The target is a nuclear transport factor 2 family protein from a Deltaproteobacteria bacterium.

Target sequence: MSAHEELKRATDQILAAASKGDFGPLVTALDDEVEVFSEDVPYRFDGRESYLAFLQIAAAGAESTTISFHQSSCRAISETTGVINSYHRLAATPKGGGMPRVQCGRTTLVLAKRGSQWKIVSAHFSPLPKE

Starting antibody Fv, with heavy (HC) and light (LC) chains each numbered sequentially: VH: QVQLQQSGADLVRPGASVKLSCTASGFTFKDYSMHWVKQRPEQGLEWIGRILPDNGKTKYAPKFQDKATLTADTSSNTAYLQLSSLTSEDTAVYYCGRNYFLDSWGQGTTLTVSS VL: DIVMTQSQKLMSTSVGDRVSITCKASQIIGYQLAWYQQKPGQSPKPLIYLASKRFTGVPDRFTGSGSGTDFTLTINNVQSDDLADYFCLQLDSFPFTFGAGTKLELK

Co-folded model of the target and the binder:
């Protein structure tokens, strides 16, 4: 299996699960030293533990959360490095009911192959410009 | 509701070992790091270490490296702090805390080391 | 280890005042700073994480600010229920380290 095919398989699993509200594959794929720019805070997260803890606090305010990805591109730049670019749509239903909140944006993931596994080493989430 | 219920106060002799417990409810225990903090009036709050319950991986503050052992049992949703070779310096209140940001704290366990 | 300095050990105030509690790190920690409140006989209660974000349920009269090495917890319109010890905690590097605390009391 080529590096491109491996990378695409690994990332397709992550993205498909997230679209159904299952973030387990994403969490498993985060490198211990991942760096993340999130839409929700102005500051970079340094490391898996701090980013995961932030996500867990943020998720506690929602009944459900899903993220769908659209027009994804997958590029294996080398045998061990790959980049995913996509548009995302985050939908979160508040606790207690009401209209889901929808946020659309752009996603870049950088992955590195660690042994036999592709790990997310950098992620960038930014909002779409408003009209 | 997130809860961390710690074991009751304990009185132990110097040189002994003790195992303090912290039982979690209201969240998926294996998905959250568990931290331990020591508090003494004159020395304040000291971070002891943390454990990742899903794989057992630990980090310790250097001063507790040879004093403390952290374990976790996902079947009972319980984190443990074992303290060995107890001395009067180990007399303190011990807290467990959930997650990287310590967003939930147990009620504390008072440990007294006395002859 | 990163040393967290809370230069004021005791601060006296009145109900309705604004109080600022400071915390200084011995090296740059970015925004990896949390604040906790502790009353006698109780466990610490979380107030602020990432220097400025409130934990769920924390009143908005508590605000955190700062980055790098210098951080401030501001309590607007102090209430009698706010009389407690306040600790900062750096979460940038292991071992995590606490400030020595600032006690807030009424005049």
């Amino acid at each position: 299996m080529s590096a491109h095919e491996e990378l695409k398989r690994a990332t397709d699993q992550i993205l498909a699960a997230a679209s159904k509200g299952d973030f387990g594959p994403l969490v498993t794929a985060l490198d211990d030293e991942v760096e993340v720019f999130s839409e929700d805070v102005p500051y970079r997260f340094d490391g898996r533990e701090s980013y995961l803890a932030f996500l867990q606090i943020a998720a506690a305010g929602a009944e459900s959360t899903t993220i769908s990805f659209h027009q994804s591109s997958c590029r294996a730049i080398s045998e061990t490095t790959g980049v995913i670019n996509s548009y995302h749509r985050l939908a979160a239903t508040p606790k207690g009911g009401g209209m889901p909140r929808v946020q659309c944006g752009r996603t870049t993931l950088v992955l590195a192959k660690r042994g036999s596994q592709w790990k997310i080493v950098s992620a960038h989430f930014s909002p779409l410009p408003k009209e | 509701q997130v809860q961390l219920q710690q074991s009751g106060a304990d009185l132990v002799r110097p040189g002994a070992s003790v195992k303090l417990s912290c039982t979690a409810s209201g969240f998926t225990f294996k998905d959250y790091s568990m931290h331990w903090v020591k508090q003494r009036p004159e020395q304040g709050l000291e971070w002891i270490g943390r454990i990742l319950p899903d794989n057992g991986k630990t980090k310790y503050a250097p001063k507790f490296q040879d004093k403390a052992t952290l374990t976790a049992d996902t079947s009972s949703n319980t984190a443990y702090l074992q303290l060995s070779s107890l001395t009067s310096e180990d007399t303190a209140v011990y807290y467990c805390g959930r997650n990287y940001f310590l967003d939930s704290w147990g009620q504390g366990t008072t440990l007294t080391v006395s002859s | 280890d990163i040393v967290m300095t809370q230069s004021q050990k005791l601060m006296s105030t009145s109900v309705g005042d604004r109080v600022s509690i400071t915390c200084k790190a011995s090296q740059i920690i970015g925004y990896q700073l949390a604040w906790y409140q502790q009353k006698p006989g109780q466990s610490p209660k979380p107030l602020i994480y990432l220097a400025s974000k409130r934990f769920t349920g924390v009143p908005d009269r508590f605000t955190g600010s700062g980055s790098g090495t210098d951080f401030t917890l501001t309590i607007n319109n102090v209430q009698s229920d706010d009389l407690a010890d306040y600790f900062c905690l750096q979460l940038d590097s292991f071992p995590f380290t606490f400030g020595a605390g600032t006690k807030l009391e009424l005049k």

Every structure and outcome here came from a structural model, so all are predictions that no measurement has verified.

The first design made the swap HC Y100F in CDR-H3, where the tyrosine lay against target helix residues E49 and S50. This variant was predicted to engage the target more strongly than the starting antibody did, and it became the working design. The phenylalanine touched the same two residues. The contacts offered no clear explanation, though the ring may have been sufficient, with the hydroxyl only adding a cost of shedding water.

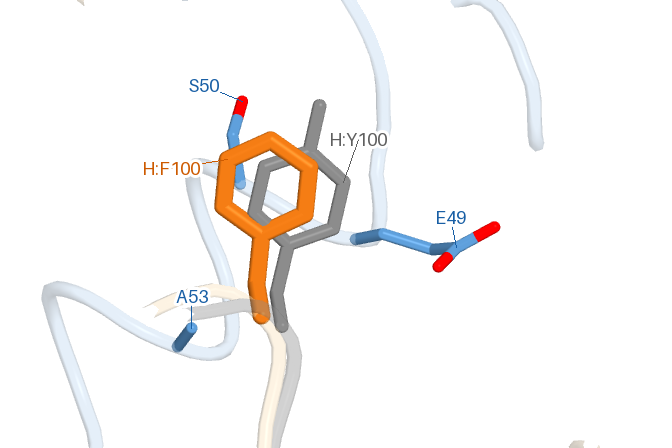
HC Y100F is shown near target E49, S50 and A53, with the old side chain gray, the new one orange and the target's residues blue. Each close-up shows one of several predicted models, with close polar atoms joined by dashes; the text counts only contacts that most of the models share.

Next came LC L50T in CDR-L2, where the leucine rested on target loop residue F45. The model classed this swap as affinity-lowering, and it was dropped. The threonine lost F45 and only grazed target V41. It was probably too short and polar to replace leucine against an aromatic ring.

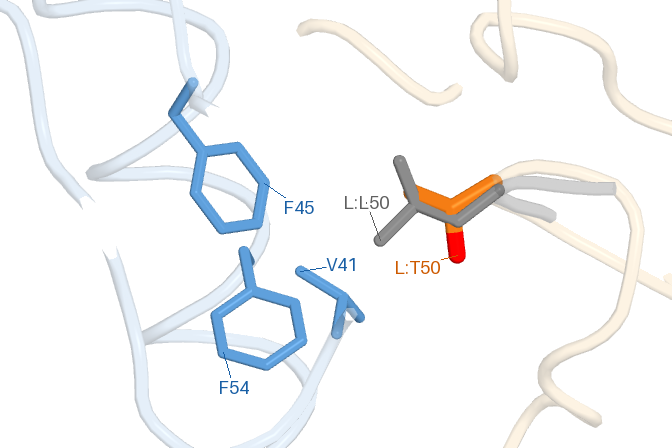
LC L50T is shown near target V41, F45 and F54.

We then had HC D31T, HC F101L and LC Y49R together. HC D31, in CDR-H1, made a backbone hydrogen bond to target Q56. HC F101, in CDR-H3, sat on target A53, F54 and I57, and the framework residue LC Y49 also touched I57. With these swapped in, the antibody ended up a far weaker predicted binder, and none was kept. The model could not place it on the target with confidence. Removing two rings from a hydrophobic patch and adding a charge was a plausible cause, but no single swap could be blamed.

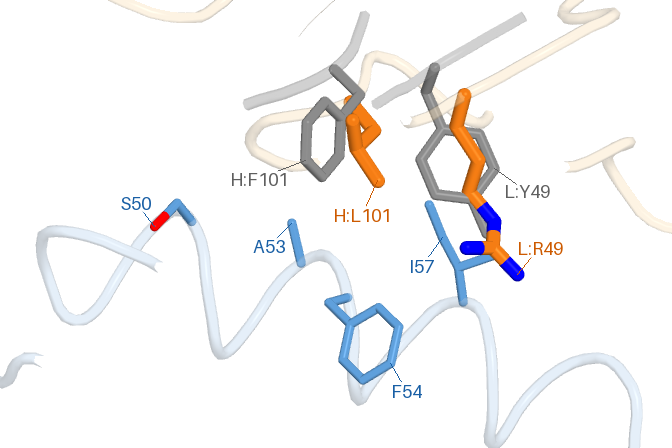
HC F101L and LC Y49R are shown with target S50, A53, F54 and I57.

LC Y49H changed only the tyrosine beside target I57. The model's guess was that this greatly weakened binding, so the tyrosine stayed. Histidine still reached I57, but LC K53 lost target F54 and LC F55 lost I57. The smaller, more polar ring may have given its neighbors less support.

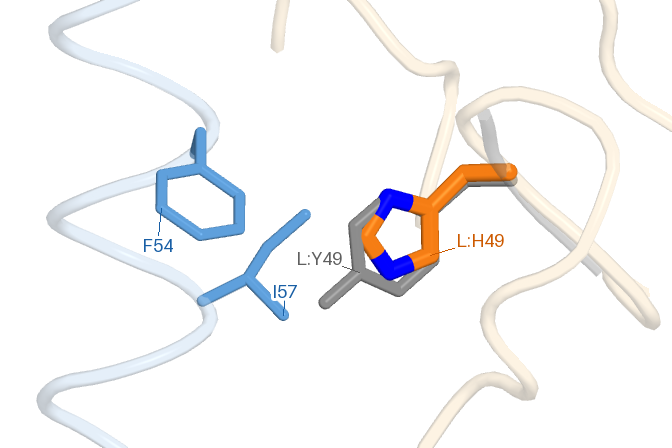
LC Y49H is shown beside target F54 and I57.

Another design combined HC F100R, LC Y49F and LC K53W. HC F100 lay on target E49 and S50, LC Y49 on I57, and LC K53, in CDR-L2, on V41 and F54. Where these swaps were made, predicted affinity fell steeply, and all were discarded. Each new residue kept the old contacts, with the arginine adding target A53 and the tryptophan target D40, but HC N99 lost its hydrogen bond to target Q56. The longer and bulkier side chains may have shifted the fit. Notice that touching more of the target did not make a better design.

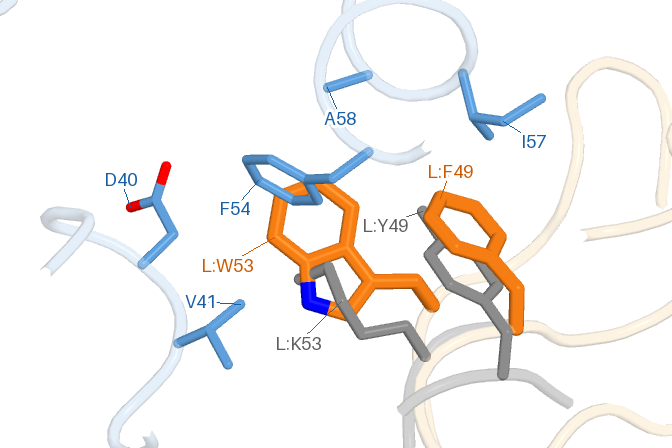
LC K53W and LC Y49F are shown with target D40, V41, F54, I57 and A58.

Then came LC Y31H and Q32N in CDR-L1, with LC F94I in CDR-L3. The tyrosine lay against target loop residues P42 and Y43, while the other two had no lasting contact. This variant was predicted to engage the target more strongly than the working design did, and all three swaps were carried forward. Histidine kept Y43 and hydrogen-bonded to the backbone of target R44, while positions 32 and 94 still made no steady contact. Elsewhere, LC S67 gained a hydrogen bond to target Y43, and HC F101 reached target S50. A compact ring with polar nitrogens may have suited the loop's exposed backbone, although the gain belonged to the set.

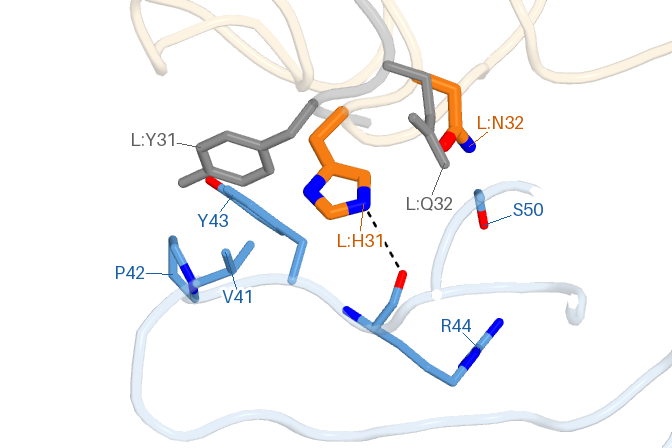
LC Y31H and LC Q32N are shown near target V41, P42, Y43, R44 and S50.

HC D31E lengthened the acidic residue that made the backbone hydrogen bond to target Q56. It was classed as roughly affinity-preserving in the model, and the working design kept its aspartate. Glutamate made the same bond, as we might expect of a contact that ran through the backbone.

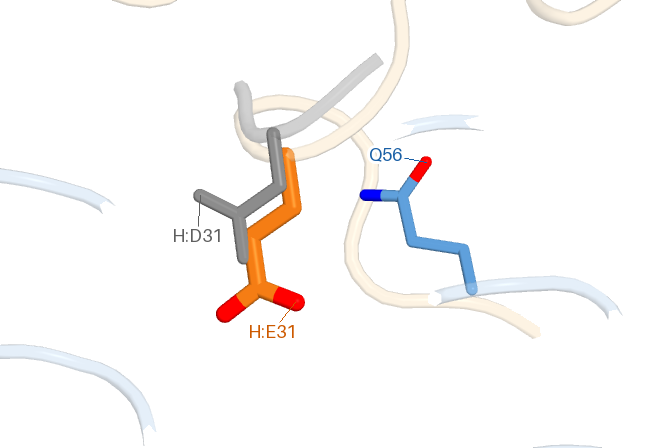
HC D31E is shown beside target Q56.

The next design paired HC D103E in CDR-H3 with LC D92K in CDR-L3. The HC aspartate only brushed target I57, and the LC aspartate had no steady partner. With both swapped in, the antibody ended up a stronger predicted binder and became the working design. The glutamate settled against I57, and the lysine formed a salt bridge with target D46, despite lying near the positive target R44. HC N99 lost its contact with target A53. Extra reach and a complementary charge could each have helped, but they were not tested separately.

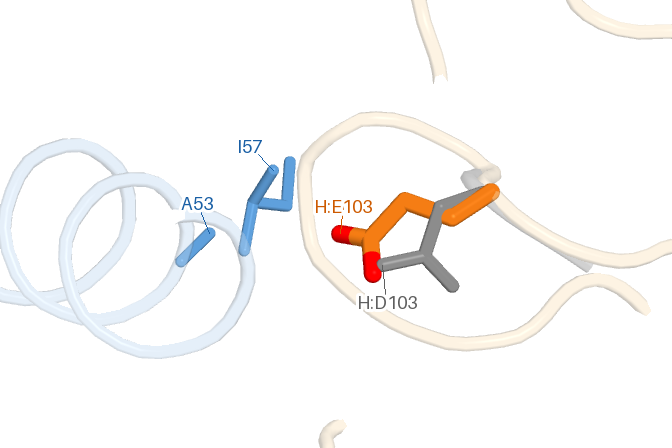
HC D103E is shown near target A53 and I57.

HC E103D, LC K92E and LC S93K followed. HC E103 had been resting on target I57, LC K92 pairing with target D46 near R44, and LC S93 making no stable contact. The model's guess was that this combination weakened binding, so it was set aside. The aspartate barely reached I57, and neither LC residue held on to the target, though HC N99 regained A53. A lysine one position along did not restore the salt bridge, which suggested that the charge needed exact placement.

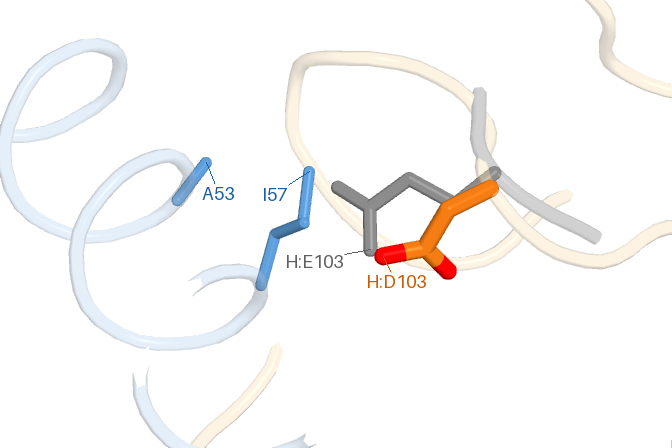
HC E103D is shown near target A53 and I57.

We then had HC Y32M in CDR-H1, HC N99T in CDR-H3, and LC N32D. The tyrosine leaned on target Q56, HC N99 hydrogen-bonded to it, and LC N32 by now grazed target D46. Where these swaps were made, predicted affinity slipped, and the working design stood. Methionine spread over target L52, A53 and Q56, while HC F27 and T28 reached Q56 and HC F29 reached target L55. However, the threonine only skimmed A53, and the aspartate made no steady contact. Both earlier hydrogen bonds to Q56, from HC N99 and D31, disappeared, as did a contact between LC L50 and target F54. Those losses, perhaps with repulsion from D46, may have outweighed the new packing.

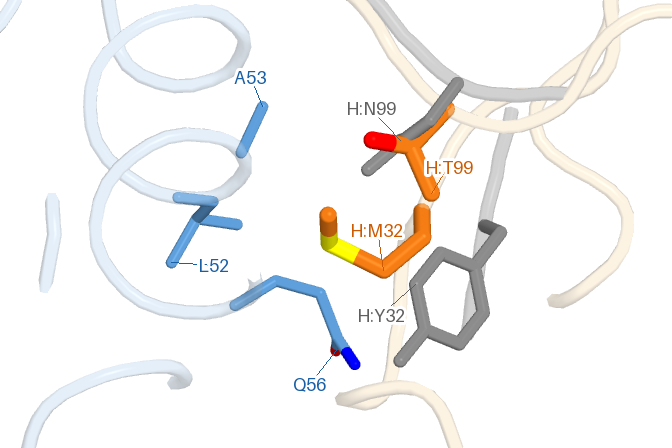
HC Y32M and HC N99T are shown with target L52, A53 and Q56.

HC F101L was then tried alone, replacing the ring that covered target S50, A53, F54 and I57. This variant was predicted to engage the target far less strongly than the working design did, and it was dropped. Leucine kept only A53 and I57. HC F100 picked up A53, but HC E103 lost I57. Being hydrophobic was apparently not enough without a broad ring to span the helix face.

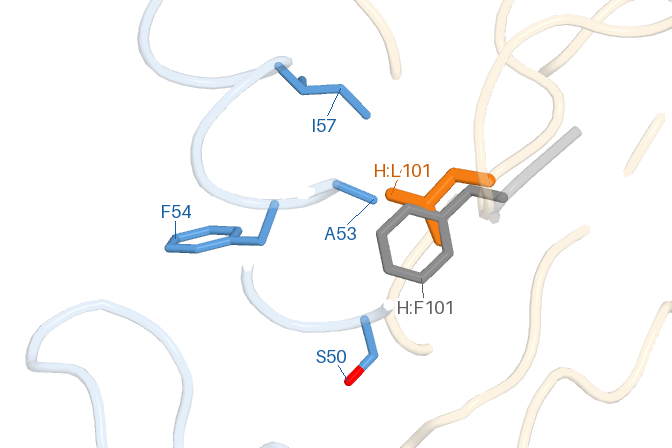
HC F101L is shown against target S50, A53, F54 and I57.

LC N32T replaced the asparagine that lightly touched target D46. The model classed it as affinity-lowering, and asparagine stayed. Threonine made no steady contact. So faint a loss explained little, though the branched side chain might also have altered the shape of CDR-L1.

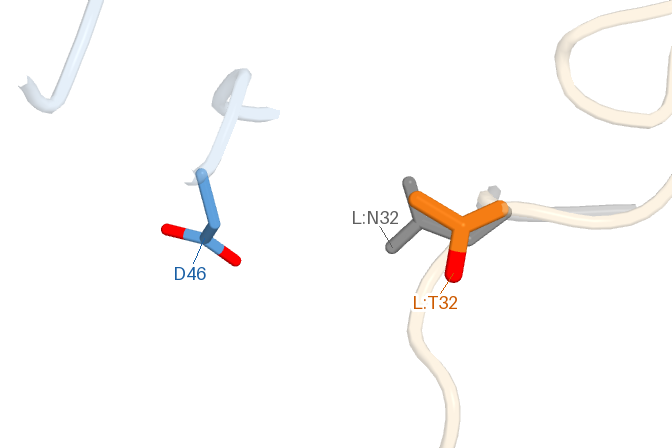
LC N32T is shown near target D46.

HC F101A cut the side chain on target S50, A53, F54 and I57 down to a methyl group. With alanine swapped in, the antibody ended up a far weaker predicted binder, so phenylalanine remained. No reliable bound arrangement emerged. Together with the leucine result, this suggested that the ring anchored the interface.

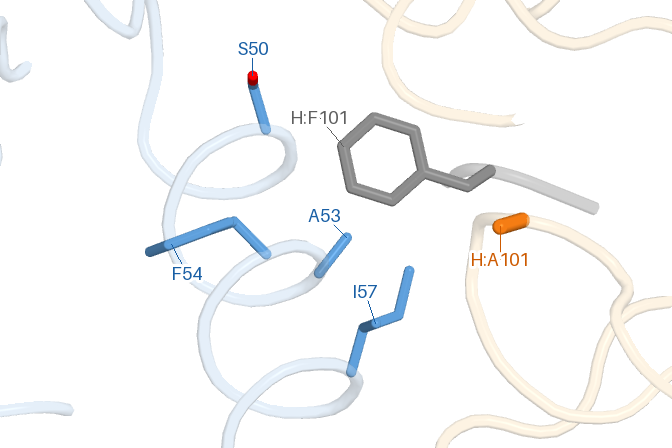
HC F101A is shown with target S50, A53, F54 and I57.

LC L50R and LC F55L came together in CDR-L2, where the leucine lay on target F45 and F54 and the phenylalanine just reached target I57. The model's guess was that the pair greatly weakened binding, and neither was kept. Arginine retained F45 and hydrogen-bonded to the backbone of target Y43 and R44, but lost F54, which LC Y49 now touched. The new leucine still only brushed I57. LC H31 lost its bond to R44, and HC F101 lost target S50. Arginine may have displaced the histidine while bringing charge into a hydrophobic spot, though LC F55L could have contributed.

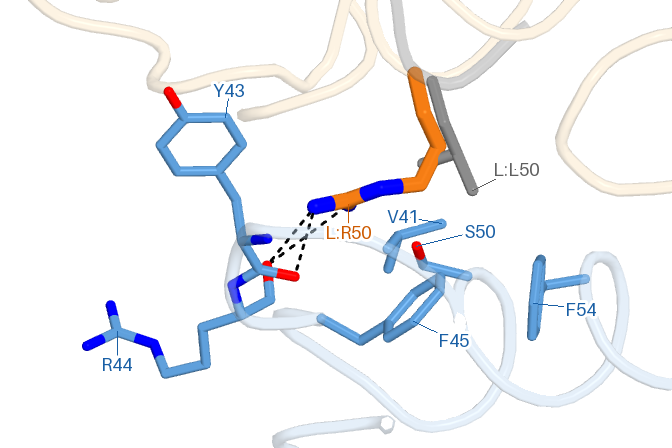
LC L50R is shown near target V41, Y43, R44, F45, S50 and F54.

The best design overall therefore carried HC Y100F and D103E with LC Y31H, Q32N, D92K and F94I. It was predicted to bind far better than the starting antibody, with a confidently modelled interface.

Final sequence: VH: QVQLQQSGADLVRPGASVKLSCTASGFTFKDYSMHWVKQRPEQGLEWIGRILPDNGKTKYAPKFQDKATLTADTSSNTAYLQLSSLTSEDTAVYYCGRNFFLESWGQGTTLTVSS VL: DIVMTQSQKLMSTSVGDRVSITCKASQIIGHNLAWYQQKPGQSPKPLIYLASKRFTGVPDRFTGSGSGTDFTLTINNVQSDDLADYFCLQLKSIPFTFGAGTKLELK

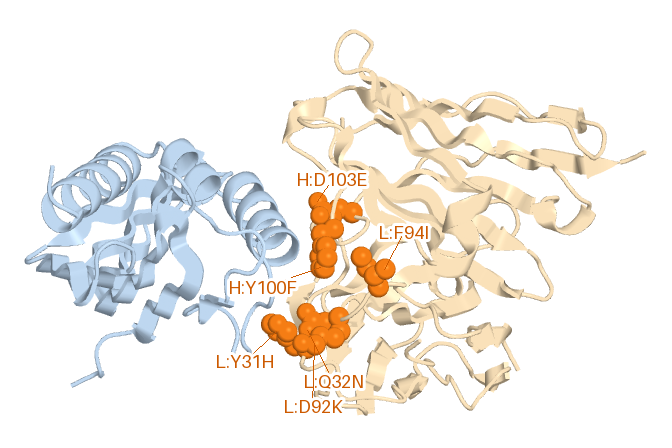
The whole final complex is shown with the target pale blue, the binder pale orange and the side chains that differ from the start as orange spheres.

So what did this target want? Above all, the predictions favored hydrophobic cover for target F45, A53, F54 and I57, supplied by phenylalanine at HC 101, tyrosine at LC 49 and leucine at LC 50. They also preferred phenylalanine to tyrosine at HC 100, over target E49 and S50.

Around that core, the favored design kept the salt bridge from HC R50 to target E49, and held target Q56 with HC D31, Y32 and N99. Either acidic residue served at HC 31. With the credit shared among swaps, the predictions also favored histidine at LC 31 for the target loop, glutamate at HC 103 to reach I57, and lysine at LC 92 to meet D46, alongside asparagine at LC 32.

They argued against shrinking the core side chains or making them more polar, and against trading established hydrogen bonds for extra contact elsewhere.